# Refining a nanobody against a DUF4258 protein

The target is a DUF4258 domain-containing protein, possibly just one domain of it: MDRGFRKVRRDLINALQDGNYLHAARGSIEVKNLLATGEVSAGHLIEVIGAYKGQDHSCSAHHSVPGIAVHVLKKAGWYIKFYFIEPDVWFISVHR

The starting binder is a nanobody: QVQLVESGGGLVQAGGSLRLSCAASGFTFPIDKMAWYRQAPGKEREWVAAIIVSIGRTRYADSVKGRFTISRDNAKNTVYLQMNSLKPEDTAVYYCNVFQILSADNIDLYWGQGTQVTVSA

Structure prediction before any mutation:
Amino acid sequence: MDRGFRKVRRDLINALQDGNYLHAARGSIEVKNLLATGEVSAGHLIEVIGAYKGQDHSCSAHHSVPGIAVHVLKKAGWYIKFYFIEPDVWFISVHR
Amino acid sequence: QVQLVESGGGLVQAGGSLRLSCAASGFTFPIDKMAWYRQAPGKEREWVAAIIVSIGRTRYADSVKGRFTISRDNAKNTVYLQMNSLKPEDTAVYYCNVFQILSADNIDLYWGQGTQVTVSA
């Protein structure tokens, strides 16, 4: 991981505020994403993420793609998985 | 086999135009994003432009906004970069990039071999 959690959280919140985020649009990907379904708004997710600390964040190298980190946030029953793929954040999982 | 083939690079005078192409072949799953990056000698590779395949949304680095246009021919699985009003600082090797999400745990990134663009003063 090339940045501290404070920077990761800021970049994630900015992406949510600016609309610079996406998720897979295909039904063939078997994941649960409440942001993609609209059951959770970007504003609600910003409030959730804003309360997180570094202990709630894990960052690990992707198992097969060099230079890509897998980000996971877990707290209070939430599971949020995402990638930074410039210029956007790609949310894979957003669920309780 | 997956292949990304860039073409259209060359030498051009400042103020000129070039059109780069990237032909993508061998992909068995839908492509989520196609993008262009560039790397000038002694500098880090930098993102230039992207197109989100499912929705057609385009994005540009500030340094190229208003001068470069990314577009895609869905029938040919080819992405283009129209580069107008070229400047010497646009001189770089330009790389095509493909991003795919395959599953919750599996993504892929593919890079082309690059095409040289040289802009003379």
């Amino acid at each position: 991981m090339d940045r501290g959690f404070r920077k990761v959280r800021r970049d994630l919140i900015n992406a949510l505020q600016d609309g610079n985020y996406l998720h897979a649009a295909r039904g063939s990907i078997e994941v649960k994403n409440l942001l993609a379904t609209g059951e959770v708004s970007a504003g609600h997710l910003i409030e959730v993420i804003g309360a997180y600390k570094g202990q709630d964040h894990s960052c690990s190298a992707h198992h097969s793609v060099p230079g890509i980190a897998v980000h996971v946030l877990k707290k209070a029953g939430w599971y949020i998985k995402f990638y930074f793929i410039e210029p956007d954040v790609w949310f894979i999982s957003v669920h309780r | 086999q997956v292949q990304l083939v860039e073409s259209g690079g060359g030498l051009v005078q400042a103020g000129g135009s070039l059109r780069l192409s990237c032909a993508a072949s061998g992909f068995t799953f839908p492509i989520d994003k196609m993008a262009w990056y560039r790397q000038a000698p002694g500098k880090e590779r930098e993102w230039v432009a992207a197109i989100i395949v499912s929705i057609g949304r385009t994005r540009y680095a500030d340094s190229v906004k208003g001068r470069f246009t990314i577009s895609r021919d869905n029938a040919k699985n080819t992405v283009y970069l129209q580069m107008n009003s070229l400047k010497p600082e646009d001189t770089a090797v330009y790389y095509c990039n493909v991003f795919q999400i395959l599953s919750a745990d599996n993504i892929d990134l593919y890079w082309g071999q690059g095409t040289q663009v040289t802009v003379s003063a």

Residues are numbered sequentially along each chain, without an antibody numbering scheme. The target's site combines strand residues, including Tyr83, Ile85 and Trp90, with loops around Arg26, His62 and Glu86. All structures and binding effects here come from a prediction model, not from the laboratory.

## I107T

Placing threonine at CDR3 position 107 gives a design that outperforms the start in silico. Ile107 lay against the target's His62, Val65 and Tyr83. The smaller, polar Thr107 hydrogen bonds to His62 and, through its backbone, to Ser64.

Elsewhere, the binder's Tyr37 gains a hydrogen bond to target Glu86, while its Arg59 loses a salt bridge to Asp88, so the benefit may not be purely local. This design becomes the current lead.

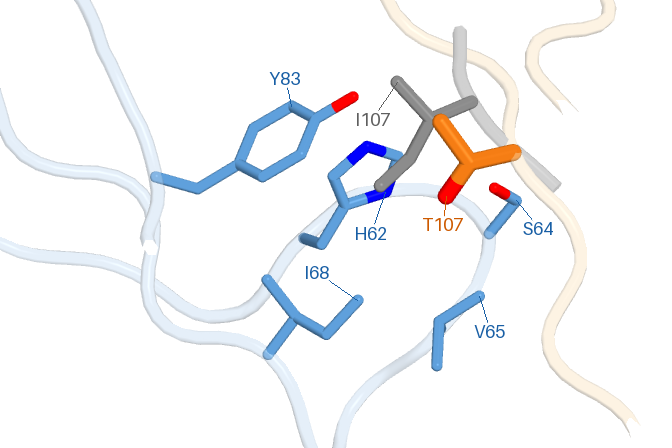
I107T, with the old side chain in gray, the new one in orange, and target His62, Ser64, Val65, Ile68 and Tyr83 in blue. Dashes in these pictures mark polar contacts in a single prediction; the description keeps to bonds found in a majority of the models.

## L102N

With L102N in CDR3, the nanobody is less likely to bind, by the model. Leu102 only grazed the target's Arg26, and Asn102 makes no lasting contact. The binder's Tyr37 also stops packing against Glu86. These small changes do not clearly explain the drop.

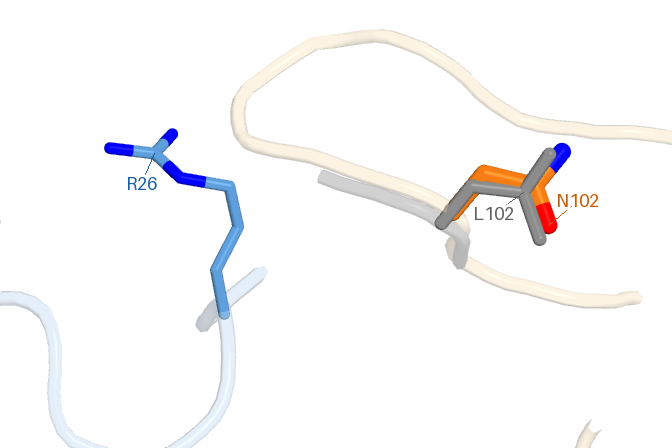
L102N beside target Arg26.

## I101V

Shortening CDR3's Ile101 to valine makes no real difference in silico, so isoleucine stays. Both rest against the target's Ala24, Ala25 and Trp90, with a backbone hydrogen bond to Arg26. The extra carbon seems dispensable.

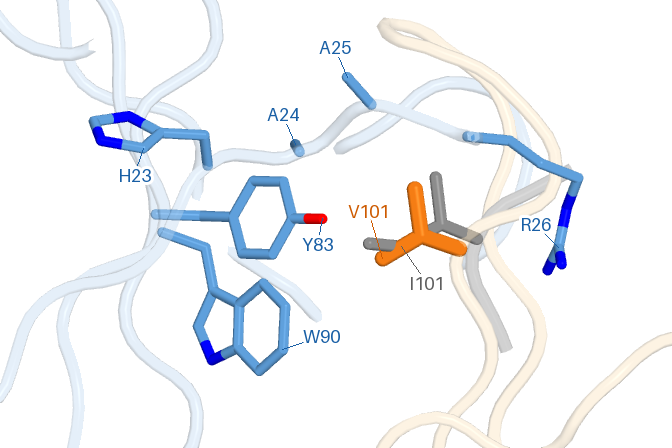
I101V among target Ala24, Ala25, Arg26 and Trp90.

## R57Y

The CDR2 substitution R57Y underperforms the current lead in silico by a wide margin. Arg57 formed a salt bridge with the target's Asp88, whereas the uncharged tyrosine finds no steady partner. Losing that charge pair is the likely cause.

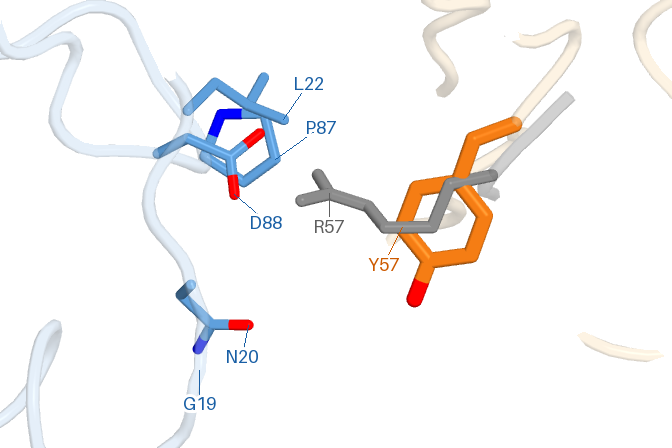
R57Y near target Pro87 and Asp88.

## N106T

By the model, N106T leaves the chance of binding about the same, and it is not kept. CDR3's Asn106 hydrogen bonded to the target's Ser64, while threonine just brushes His62 and Ser64. That bond apparently contributes little.

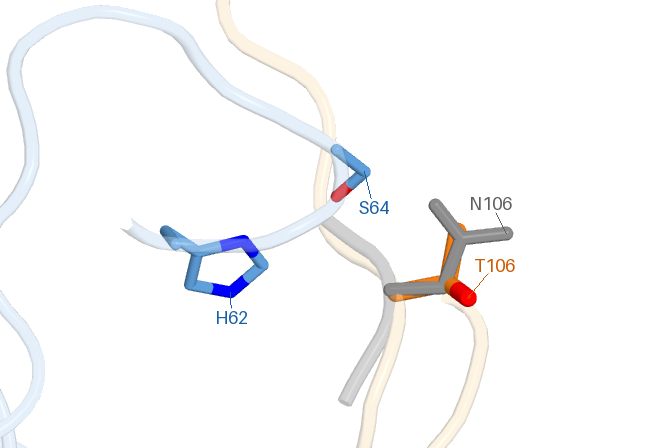
N106T with target His62 and Ser64.

## P30V

In CDR1, P30V performs on a par with the current lead in silico. Pro30 had only a faint contact with the target's Arg26, so valine gives up little by losing it. Proline remains.

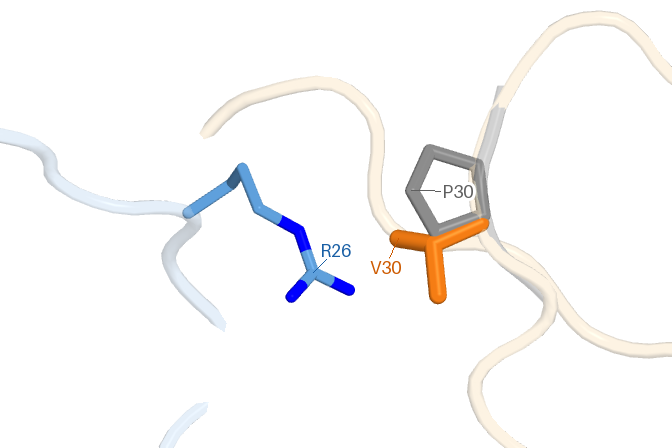
P30V near target Arg26.

## K33F

Phenylalanine at CDR1 position 33 makes the design far less likely to bind, by the model. Lys33 ran along the target's Ile85 and hydrogen bonded to the backbone of Glu86. The variant cannot be placed reliably on the target, so its contacts are unknown. A rigid ring cannot donate that bond and may also fit poorly.

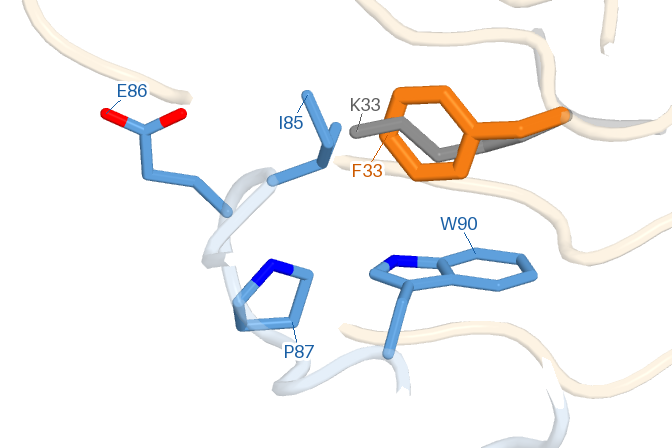
K33F, laid onto the earlier design's pose, with target Ile85, Glu86, Pro87 and Trp90.

## D108R

Reversing a CDR3 charge with D108R is roughly neutral in silico and is not adopted. Either side chain only skims the target's Val65, suggesting that charge matters little here.

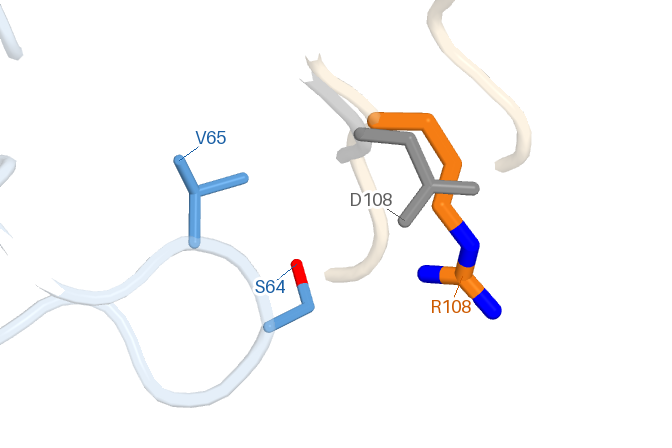
D108R beside target Ser64 and Val65.

## K33R

K33R outperforms the current lead in silico and takes its place. Like lysine, Arg33 lies along the target's Ile85 and hydrogen bonds to the Glu86 backbone. Its broader tip, with more hydrogen bond donors, may make that interaction easier to satisfy. Over in CDR3, Asp105 also gains a backbone hydrogen bond to target His63.

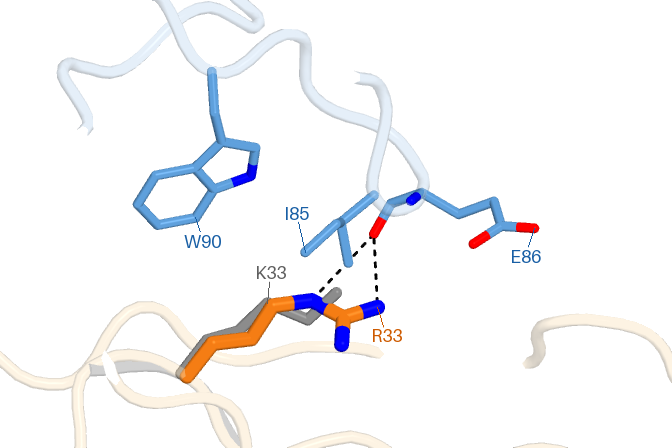
K33R with target Ile85, Glu86 and Trp90.

## D105Y

The CDR3 variant D105Y is about as likely to bind as the current lead, by the model. Asp105 had a salt bridge to the target's Lys81 and a backbone hydrogen bond to His63. Tyrosine instead settles against Val31 and Ile92, and this hydrophobic contact may offset the lost polar ones. Aspartate is retained.

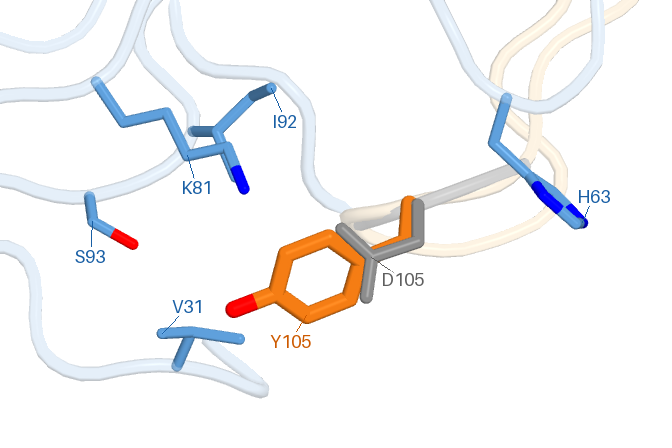
D105Y among target Val31, His63, Lys81 and Ile92.

## A50F

A50F, in CDR2, underperforms severely in silico. Ala50 sat just within reach of the target's Glu86 and Pro87, and with phenylalanine the model finds no dependable binding arrangement. There is probably no room for a ring: a light contact need not mean spare space.

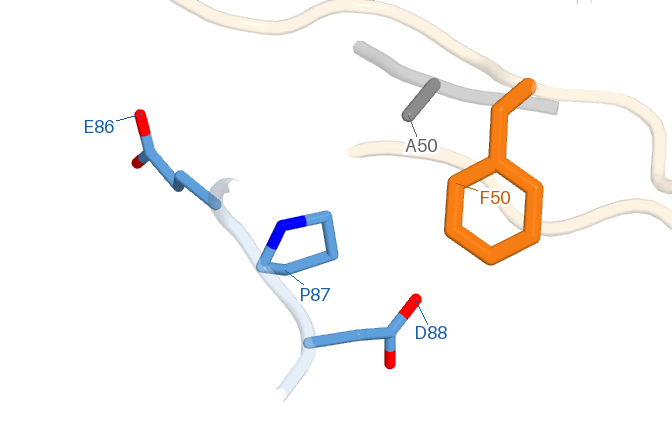
A50F beside target Glu86, Pro87 and Asp88.

## I101K, L102W and D108M

Together, the CDR3 substitutions I101K, L102W and D108M match the current lead in silico, and none is kept. Lys101 gives up isoleucine's contacts with the target's Trp90 and Arg26 but hydrogen bonds to the His23 backbone. Trp102 leans on Arg26, and Met108 reaches His62, Val65 and Tyr83, while the binder's Thr107 loses its contact with His62. Gains and losses may cancel.

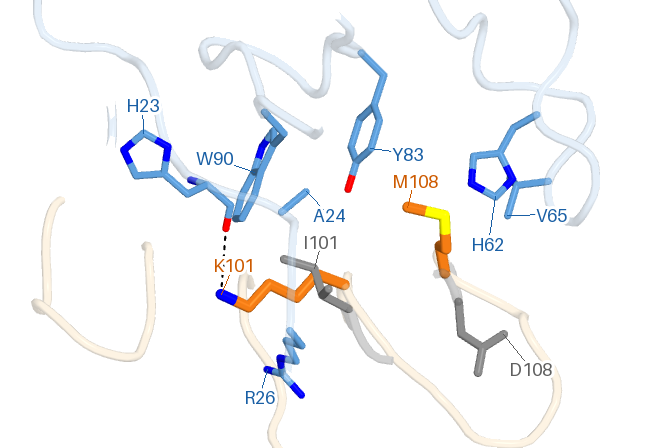
I101K and D108M with target His23, Ala24, His62, Val65, Tyr83 and Trp90.

## A104S

Adding a hydroxyl to CDR3 with A104S leaves the modelled chance of binding essentially unchanged. Ala104 lightly touched the target's Ala24, Val31 and Ile92, whereas serine hydrogen bonds to Glu30. Such bonds must compete with water, which may explain the lack of benefit. Alanine stays.

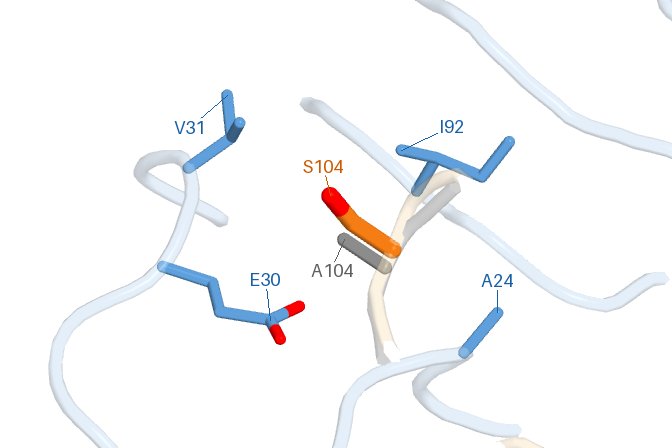
A104S with target Ala24, Glu30, Val31 and Ile92.

## L102Y, D105V and T107I

Combining L102Y, D105V and T107I in CDR3 yields a design that is more likely to bind, by the model, and it becomes the current lead. Tyr102, like leucine, hardly reaches the target's Arg26. Val105 gives up the Lys81 salt bridge and only skims the His62 loop.

The restored Ile107 again covers the target's His62, Val65 and Tyr83, while keeping the backbone hydrogen bond to Ser64 seen with threonine. Having both could help, but no single substitution can take the credit.

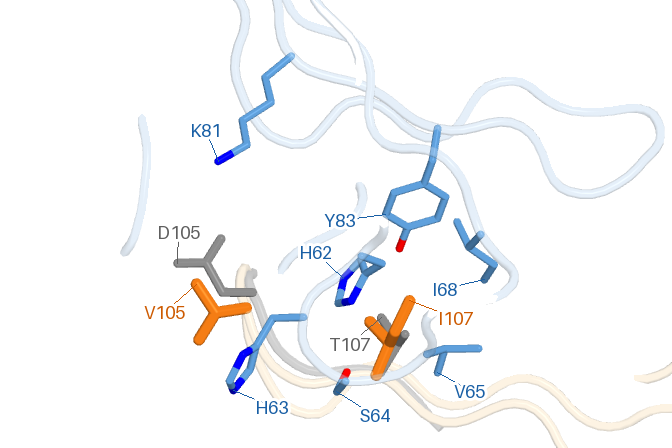
T107I and D105V with target His62, His63, Ser64, Val65, Lys81 and Tyr83.

## A104S with the altered CDR3

On this new background, A104S again performs about evenly in silico and is set aside. Here Ala104 nestles against the target's Glu30 and Val31, with a backbone hydrogen bond to Glu30, while serine makes only glancing contacts. The Glu30 interaction looks optional.

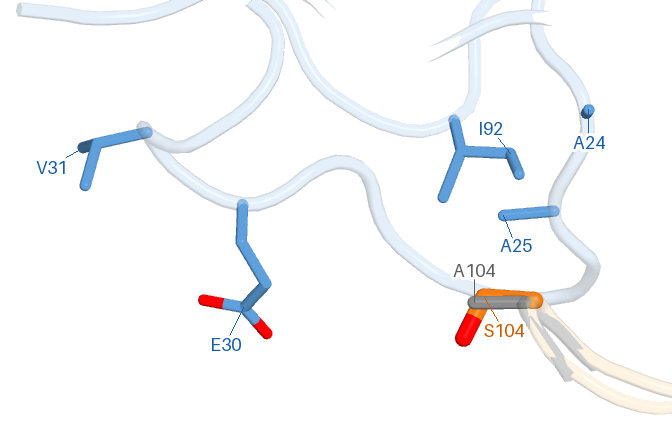
A104S among target Ala24, Ala25, Glu30, Val31 and Ile92.

## R33S

R33S underperforms the current lead in silico. Serine loses arginine's contacts with the target's Ile85 and Glu86, and the binder's Tyr37 lets go of Glu86 too. Serine can donate a hydrogen bond but is probably too short, so position 33 seems to need reach as well as a donor.

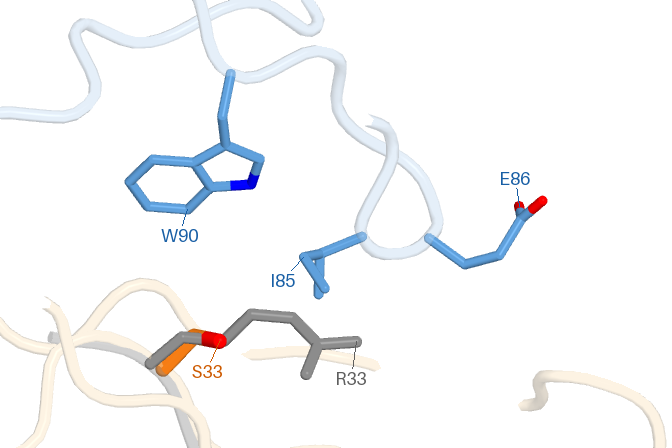
R33S with target Ile85, Glu86 and Trp90.

## F29L, A104L and L109V

The model rates the combination of F29L, A104L and L109V as less likely to bind. In CDR1, Leu29 loses phenylalanine's contact with the target's Arg26. In CDR3, Leu104 trades Glu30 for Ile92, and Val109 meets Val65 instead of Ile68. The binder's Phe99 also slips off Tyr83 and Trp90. That disturbed aromatic cluster may be the cost, though it cannot be traced to one substitution.

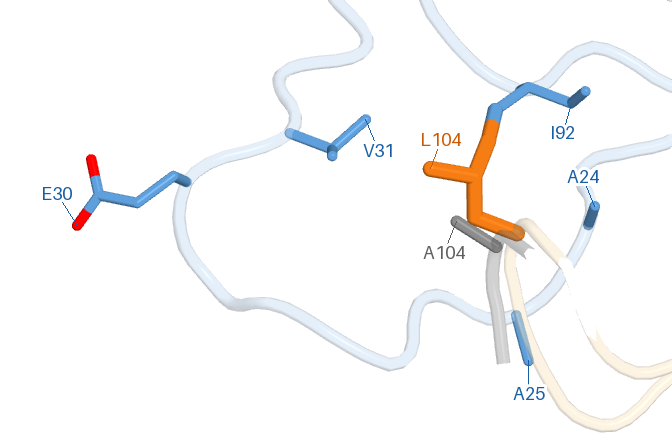
A104L with target Ala24, Ala25, Glu30, Val31 and Ile92.

## D32E, F99W and I101K

A design carrying D32E, F99W and I101K underperforms heavily in silico. CDR1's Glu32 touches the target's Trp90 but lacks aspartate's salt bridge to Arg26. In CDR3, Trp99 keeps phenylalanine's partners, while Lys101 loses the backbone hydrogen bond to Arg26 and only grazes Ala24 and Trp90.

Losing both links to Arg26 is a plausible cause. I101K was tolerated in another combination, so it cannot simply be blamed alone.

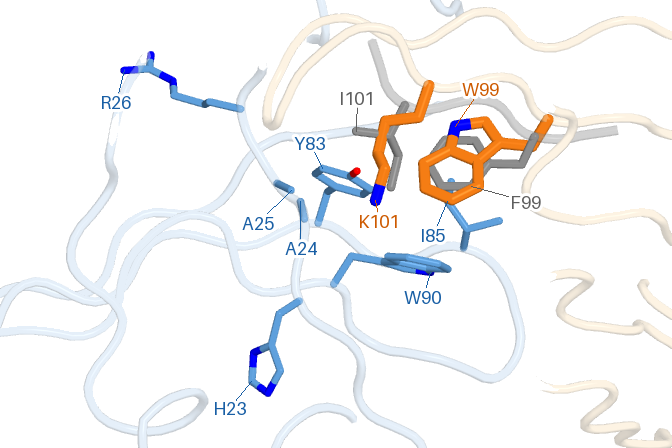
I101K and F99W with target His23, Ala24, Arg26, Tyr83, Ile85 and Trp90.

## The best design

The best design overall differs from the start by K33R, L102Y and D105V, with position 107 back at isoleucine. It far outperforms the start in silico, and its interface is predicted with confidence.

Its sequence is: QVQLVESGGGLVQAGGSLRLSCAASGFTFPIDRMAWYRQAPGKEREWVAAIIVSIGRTRYADSVKGRFTISRDNAKNTVYLQMNSLKPEDTAVYYCNVFQIYSAVNIDLYWGQGTQVTVSA

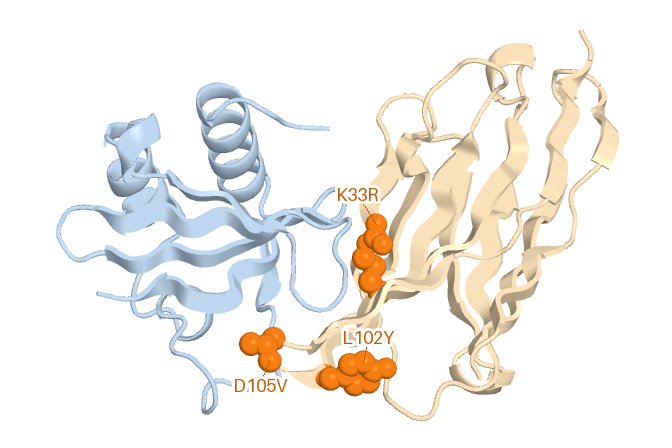
The final complex, with the target in pale blue, the binder in pale orange, and side chains that differ from the start as orange spheres.

## What this target wants

The predictions favor careful matching to the target's Ile85 to Asp88 stretch. The binder needs a long hydrogen bond donor at position 33, with arginine the best tried, along with arginine at 57 to pair with Asp88 and a small residue at 50. Framework Tyr37 and Trp47 also contact this stretch.

The binder's Phe99, Ile52 and an isoleucine or valine at 101 supply hydrophobic contact around target Trp90, while Asp32 pairs with Arg26. Position 107 meets the His62 loop with either threonine or isoleucine, depending on context. Positions 30, 105, 106 and 108 appear more forgiving, and 104 accepts alanine or serine.

The model disfavors phenylalanine at 33 or 50, serine at 33, tyrosine at 57 and asparagine at 102. Combinations that loosen the hold on the target's Arg26 and Trp90 also look risky, and new hydrogen bonds alone do not guarantee better predicted binding.